The target is YoeB, a putative bacterial mRNA interferase, and the binder is a helical miniprotein of 71 residues.

Target sequence: MGRNRVPAASPRKRQPPEKRTGATRSGQGAPAKPAALVWADQAWEDYLWFSQNKPALHKRINRLIEEIQQTPYTGIGKPEPLKHELAGYWSRRVDDEHRLVYQVKGSQVLIAQCRFHYKKT

Starting binder: QPPGFEEVDMAALERFLARVARRPSSRRASDRVPDLVEEFLEENGLDPADLSSDDRIAVFILIRLELARQR

Modelled complex:
Amino acid sequence: MGRNRVPAASPRKRQPPEKRTGATRSGQGAPAKPAALVWADQAWEDYLWFSQNKPALHKRINRLIEEIQQTPYTGIGKPEPLKHELAGYWSRRVDDEHRLVYQVKGSQVLIAQCRFHYKKT
Amino acid sequence: QPPGFEEVDMAALERFLARVARRPSSRRASDRVPDLVEEFLEENGLDPADLSSDDRIAVFILIRLELARQR
Repeated sequence: MGRNRVPAASPRKRQPPEKRTGATRSGQGAPAKPAALVWADQAWEDYLWFSQNKPALHKRINRLIEEIQQTPYTGIGKPEPLKHELAGYWSRRVDDEHRLVYQVKGSQVLIAQCRFHYKKT
Repeated sequence: QPPGFEEVDMAALERFLARVARRPSSRRASDRVPDLVEEFLEENGLDPADLSSDDRIAVFILIRLELARQR
């Protein structure tokens, strides 16, 4: 249940410390106001899949998230706004196949997707 | 729309999502998304290798959002 739950299309919240790997938000002297990170359920599961199966891409996703939290619309990964029904979302490149798709709402960054898995590929 | 790209027909995607909305499943959404994406692409004669990045993202995200509504 969480408290900062996003809509069912993009939940999570809870932010109690479930094991969230790699997303260390406060290093030293934490940035002035790091955006809170919220994961859609499927995006979180795919993120864990990367940590178990593609560690280099998992590390890349961590760097992209850190950059988004500091500068949401500029930086590495060629950030681009999405259009039409996805207006308000942005993407950054994880690799040739995968994109990190996110939306900034107020002080939150919603991670909507990070893995584009096709059947039998 | 650029020549030489396959473009996803958003009306077809919306009709597909309406069919998905009427087809509940006990399977986890993360297991269903790739199957549903492939089903939509095949039904519409689309090859994932030919889609623009925007179209790939739209298909995945909109299917995933529809499944999230079912919970």

The site on YoeB spans a polar helix (Asp41, Gln42, Glu45), a strand surface (Arg99, Val101, Gln113), a loop bearing Glu85 and Leu86, and an aromatic stretch near the C-terminus (Phe116, His117, Tyr118). Nothing here is measured in a lab: every structure and every effect is a computer prediction. All edits are to the binder, and each candidate is built on the current lead, the best design so far.

The first candidate is Ala58→Leu, in helix 3, where alanine only grazes target Leu86. Predicted binding shows a loss relative to the starting design, which stays the lead. The variant has no reliable placement on YoeB, so its contacts cannot explain why.

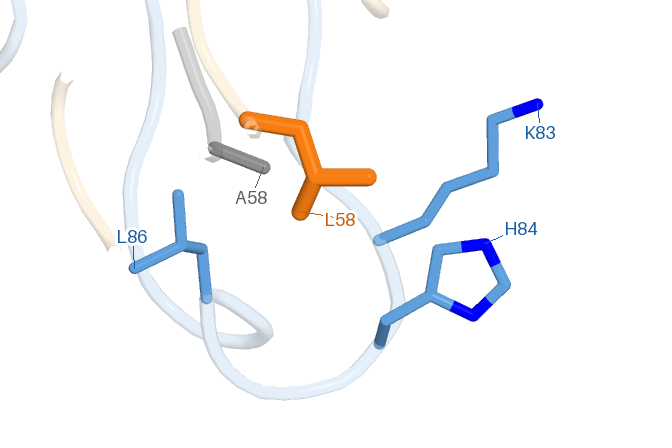
Ala58→Leu beside target Lys83, His84 and Leu86, with the old side chain gray, the new one orange and target residues blue. Only one of the repeated predictions is pictured each time, with dashes for its possible hydrogen bonds; the text counts only contacts that most of the models share.

Glu38→Gly/Ala58→Leu pairs the same leucine with an edit in helix 2, where Glu38 brushes target Lys119. Checked in silico, this looks like a large upgrade, and both edits carry forward. Gly38 lies lightly against target Tyr118 and Lys119, Leu58 packs against target Leu86, and binder Pro34 gains a backbone-to-backbone hydrogen bond with target Lys119. Only the glycine separates this candidate from the previous one; removing the side chain may let helix 2 settle closer to the target's tail.

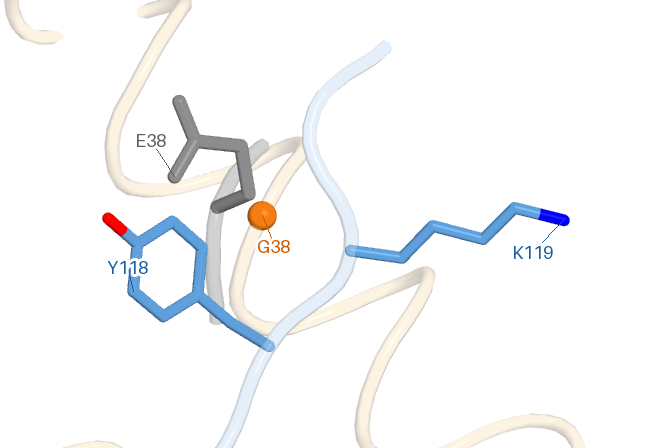
Glu38→Gly with target Tyr118 and Lys119.

Glu42→Asp shortens a helix 2 side chain that hydrogen-bonds to target Thr121. The edit is predicted to be neutral for binding and is not kept. Aspartate makes the same bond, so either length appears to serve.

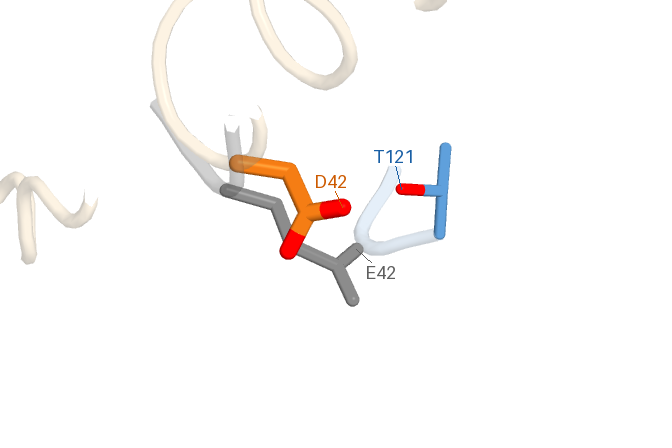
Glu42→Asp with target Thr121.

Leu58→Ala/Phe60→Ile changes two helix 3 residues: Leu58 rests on target Leu86, and Phe60 on target Gln42, Gln113, Phe116 and His117. Computed affinity shows no real departure from the current lead, which stays. Ala58 hardly reaches Leu86, while Ile60 keeps Gln113 and Phe116. This suggests that Leu58 is dispensable here and that a smaller nonpolar residue can serve at position 60, though the edits could offset each other.

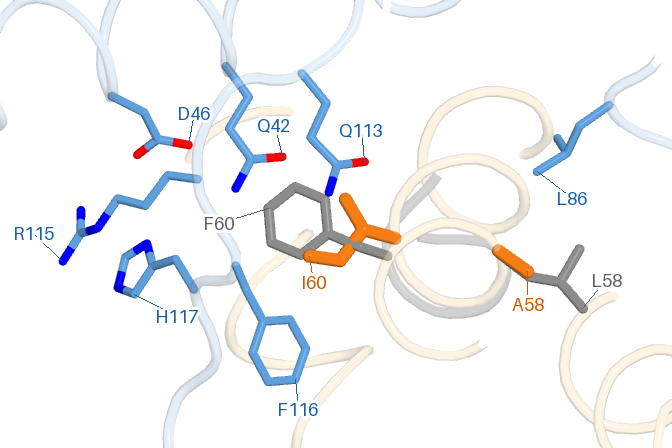
Leu58→Ala/Phe60→Ile with target Gln42, Asp46, Leu86, Gln113, Arg115, Phe116 and His117.

Val33→Asn/Gly38→Arg alters two light contacts in helix 2, Val33 with target Gln42 and Gly38 with target Tyr118 and Lys119. The modelled binding call is a large loss. No dependable pose emerges. Arginine may crowd the target's tail, or asparagine may unsettle the helix.

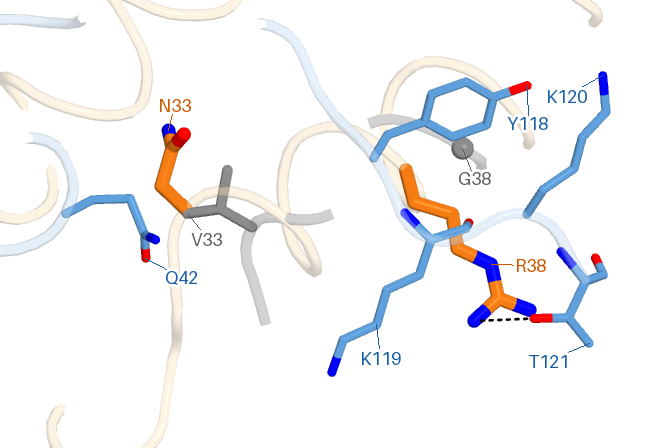
Val33→Asn/Gly38→Arg with target Gln42, Tyr118, Lys119, Lys120 and Thr121.

Gly38→Pro/Phe60→Tyr replaces the glycine beside target Tyr118 and adds a hydroxyl to the ring lying between target Gln42 and His117. When binding is modelled, the result is a large loss relative to the current lead. Pro38 packs against Tyr118, and Tyr60 hydrogen-bonds to the His117 backbone but leaves Gln42. Binder Ser30 also loses its bond to target Glu45. Proline could distort helix 2, although either edit may be responsible.

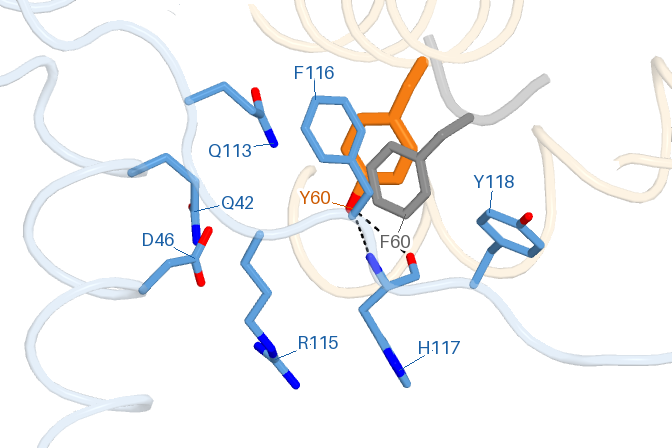
Phe60→Tyr with target Gln42, Asp46, Gln113, Arg115, Phe116, His117 and Tyr118.

Arg56→Lys changes a helix 3 residue that bonds to the backbone of target Asp96, leans on target Phe116 and sits near the like charge of target Arg99. In silico it looks like an upgrade, and Lys56 joins the lead. Lysine keeps the Phe116 contact without the close approach to Arg99, which now hydrogen-bonds to binder Ser53. Reduced repulsion probably outweighs the lost backbone bond.

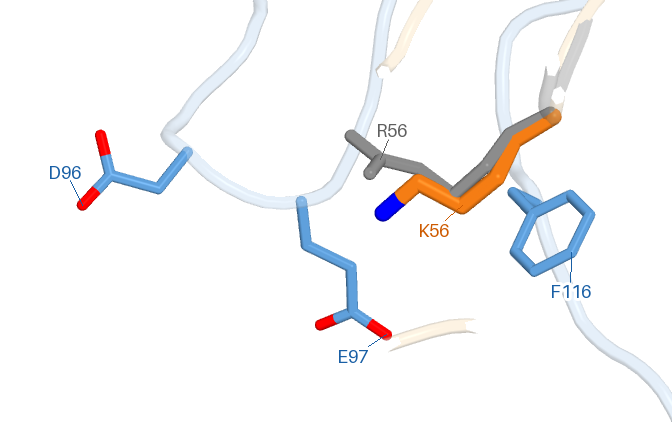
Arg56→Lys with target Asp96, Glu97 and Phe116.

Lys56→His/Leu62→Phe puts two rings on helix 3, where Lys56 meets target Phe116 and Leu62 skims target Glu85 and Leu86. The pair is expected to be strongly detrimental to binding. With no trustworthy pose, the cause remains open.

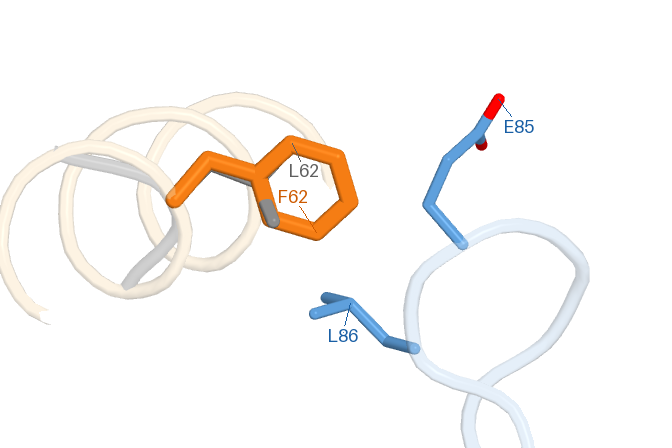
Leu62→Phe, laid onto the earlier design's pose, with target Glu85 and Leu86.

Val37→Tyr/Leu41→Trp enlarges two helix 2 residues that lie against target Tyr118, with Val37 also reaching target Phe116. Predicted affinity declines sharply from the current lead. The binder cannot be placed with confidence; two large rings may be more than this space holds.

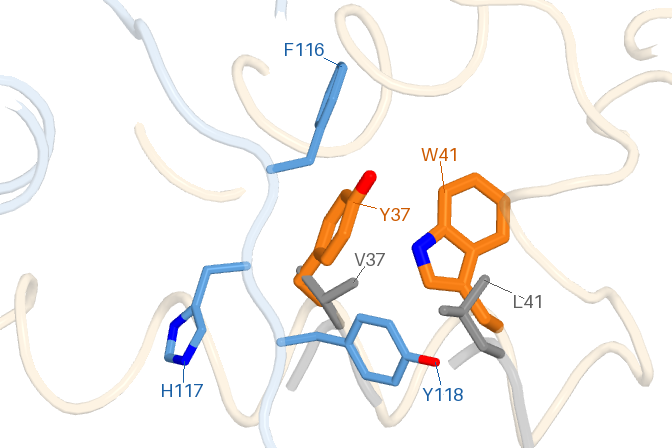
Val37→Tyr/Leu41→Trp with target Phe116, His117 and Tyr118.

Arg28→Lys/Leu58→Arg edits a loop residue salt-bridged to target Glu45 and the leucine on target Leu86. The computed binding call is a loss. Lys28 keeps the bridge, and Arg58 trades its packing for a bridge to target Glu85. An exposed ion pair may be worth little, but the contacts do not clearly explain the decline.

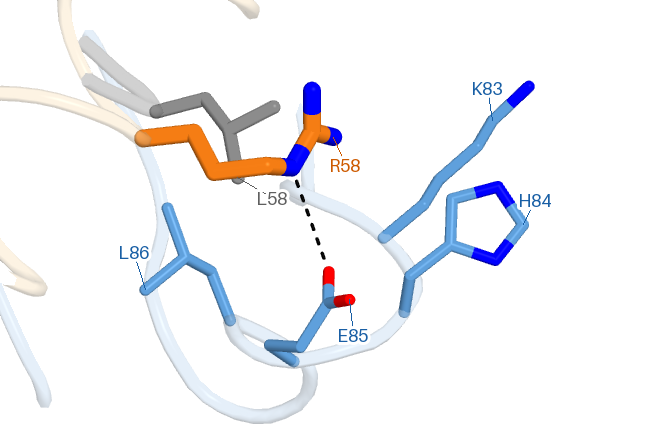
Leu58→Arg with target Lys83, His84, Glu85 and Leu86.

Gly38→Ile/Arg64→Phe replaces the glycine by the target's tail and a helix 3 arginine that touches target Gln42 and bonds to the backbone of target Ala112. Predicted binding falls far below that of the current lead. No settled pose results. Crowding at position 38 and loss of the arginine's hydrogen bond are both plausible causes.

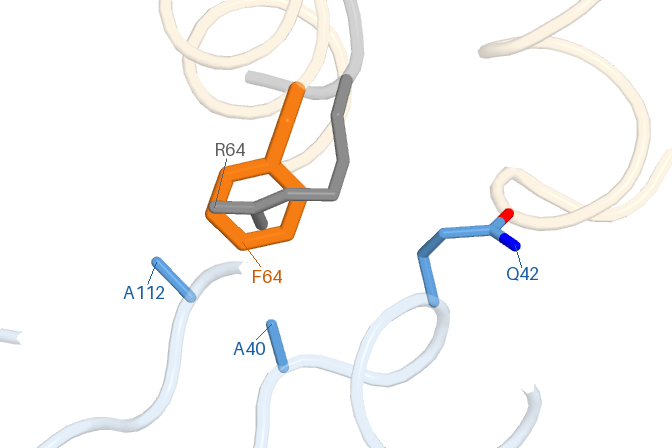
Arg64→Phe with target Ala40, Gln42 and Ala112.

Ser30→Val/Leu41→Phe acts at both ends of helix 2, where Ser30 hydrogen-bonds to target Glu45 and Leu41 contacts target Tyr118. Checked computationally, it looks like an upgrade, and both edits are kept. Val30 packs against target Asp41, Gln42 and Glu45, and Phe41 spans target Phe116 and Tyr118, while binder Val37 and Phe60 let go of Phe116. Broader nonpolar packing probably helps, though neither edit can be credited alone.

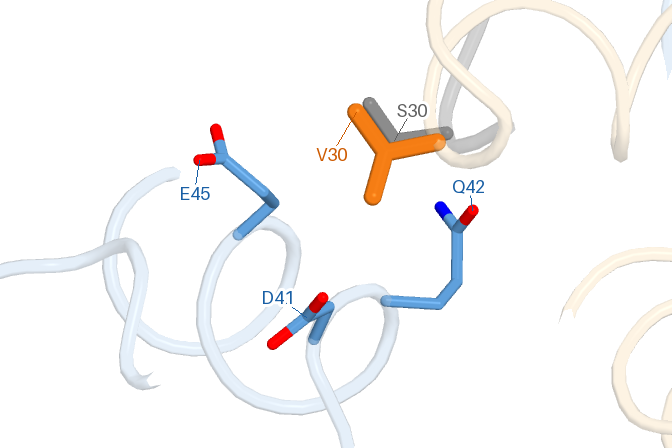
Ser30→Val with target Asp41, Gln42 and Glu45.

Val33→Leu/Arg64→Val changes two residues that now both press on target Gln42; Arg64 also meets target Ala40 and bonds to the target's Ala112 backbone. The pair is predicted to be detrimental to binding. Leu33 retains Gln42, but Val64 makes no lasting contact, and binder Arg28 loses its salt bridge. Valine is probably too short to stand in for arginine, though the larger Leu33 may contribute.

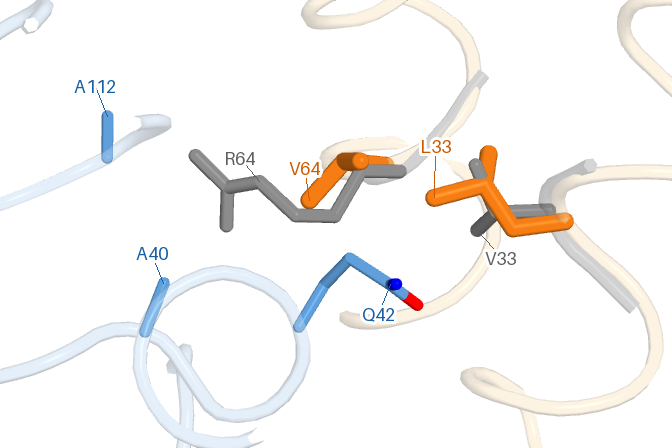
Val33→Leu/Arg64→Val with target Ala40, Gln42 and Ala112.

Phe60→Tyr comes alone this time, at a ring contacting target Gln42, Gln113 and His117. Modelled affinity declines from the current lead. Tyr60 keeps those partners and adds target Phe116, but binder Ile61 moves from target Ala112 and Gln113 to Val101. The hydroxyl may be costly to bury and may disturb neighbouring packing.

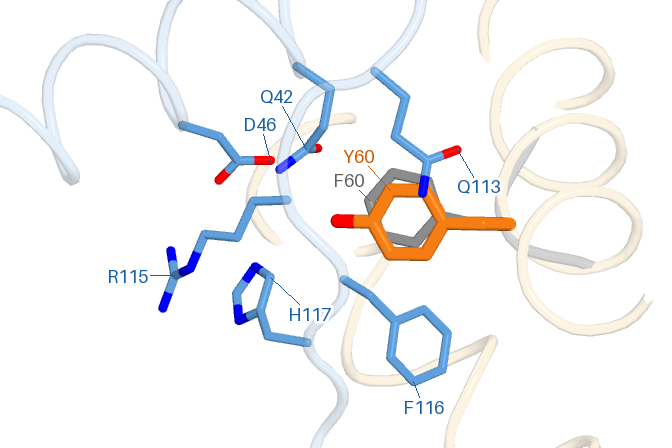
Phe60→Tyr with target Gln42, Asp46, Gln113, Arg115, Phe116 and His117.

Phe60→Asn swaps the same ring, with the same partners, for a small amide. The predicted binding call is a large loss. Asn60 bonds to the backbone of target His117, but the pose shifts: binder Val30 leaves target Asp41 and Gln42, and binder Arg64 exchanges its backbone bond for a bridge to target Asp46. New polar contacts apparently cannot replace nonpolar bulk here.

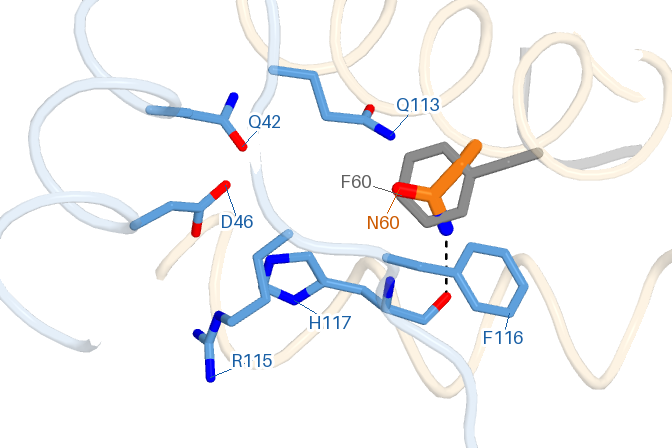
Phe60→Asn with target Gln42, Asp46, Gln113, Arg115, Phe116 and His117.

Lys56→Met/Arg64→Ala removes two positive charges, one against target Phe116 and the other by target Ala40, Gln42 and Ala112. Computed binding comes out as a loss relative to the current lead. Met56 reaches target Phe116 and Tyr118, Ala64 has no stable partner, and binder Ser53 loses its bond to target Arg99. The missing arginine is a reasonable suspect, but is not isolated.

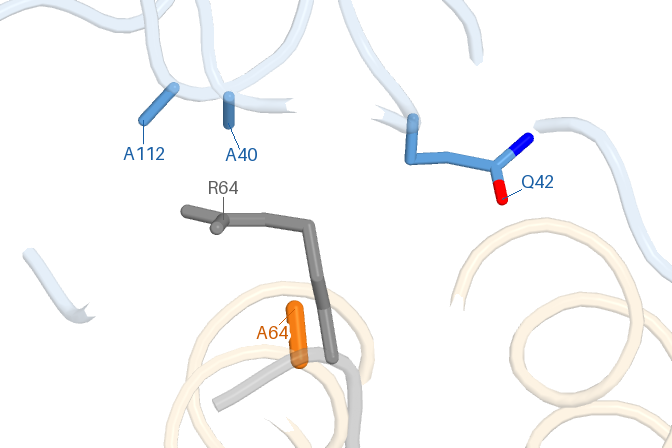
Arg64→Ala with target Ala40, Gln42 and Ala112.

Val33→His puts a polar ring where valine rests on target Gln42. In silico it looks like a large downgrade. His33 only grazes Gln42, binder Phe60 loses that residue altogether, and binder Met10 parts from target Glu85. A compact nonpolar side chain seems to seat this region better.

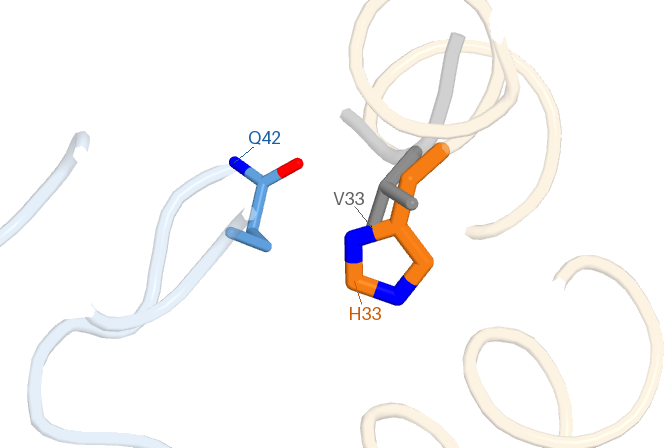
Val33→His with target Gln42.

Met10→Ile/Arg71→Gln edits a helix 1 residue lying on target Glu85 and the C-terminal residue, which has no persistent contact in the current lead. The pair is expected to be neutral for binding and is not kept. Ile10 still meets Glu85 and Gln71 remains free, suggesting some tolerance at both positions.

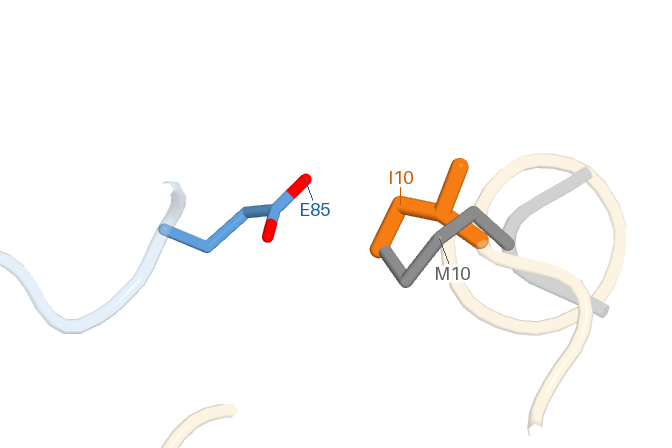
Met10→Ile with target Glu85.

Arg28→Asn/Pro48→Phe changes two loop residues, one bridged to target Glu45 and the other nestled against target Phe116 and Tyr118. Predicted affinity drops steeply from the current lead. Asn28 loses hold of the target; Phe48 keeps the proline's partners, but binder Phe41 loses Phe116. The broken bridge, competition between the rings, or both could account for it.

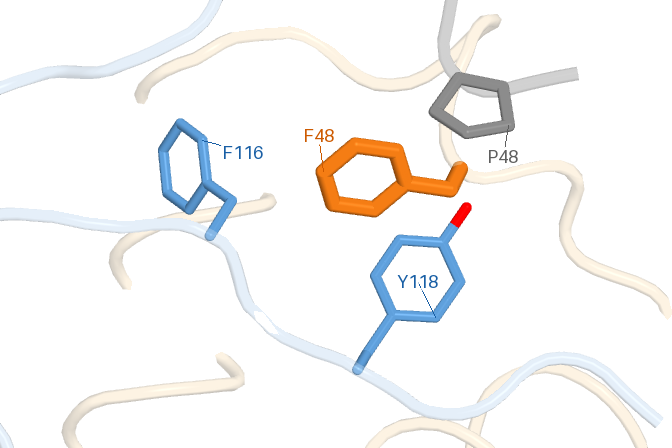
Pro48→Phe with target Phe116 and Tyr118.

The best design overall carries Ser30→Val/Glu38→Gly/Leu41→Phe/Arg56→Lys/Ala58→Leu. It is predicted to bind far better than the start, with a confidently modelled interface.

Final binder: QPPGFEEVDMAALERFLARVARRPSSRRAVDRVPDLVGEFFEENGLDPADLSSDDKILVFILIRLELARQR

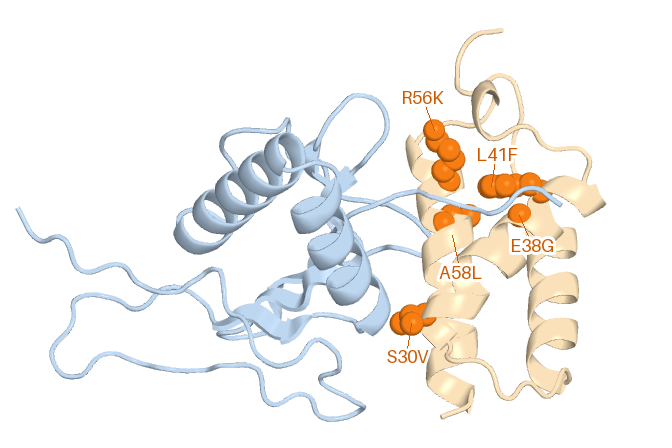
The whole final complex, with the target pale blue, the binder pale orange and side chains that differ from the start as orange spheres.

Against YoeB, the predictions favor a binder whose helix 2 lies close along the target's aromatic tail. That means glycine at binder position 38, a backbone bond from Pro34 to target Lys119, and nonpolar cover of target Phe116 and Tyr118 shared among Val37, Phe41 and Pro48. Facing the target's polar helix, they favor compact valines at 30 and 33, with a positive residue at 28 for target Glu45.

On helix 3, they favor lysine over arginine at 56, near target Arg99, and a nonpolar side chain at 60, flanked by Ile57 and Ile61 on the target's strands. Leu58 covers target Leu86 but does not help on its own. Arg64, which reaches the target's Ala112 backbone, looks worth keeping, although every replacement comes with a second edit. Binder positions 10, 42 and 71 appear more forgiving.

The clearest things to avoid, by these predictions, are tyrosine or asparagine at 60 and histidine at 33. Paired edits also argue, less directly, against bulk or proline at 38, against tyrosine at 37 together with tryptophan at 41, and against giving up the charge at 28.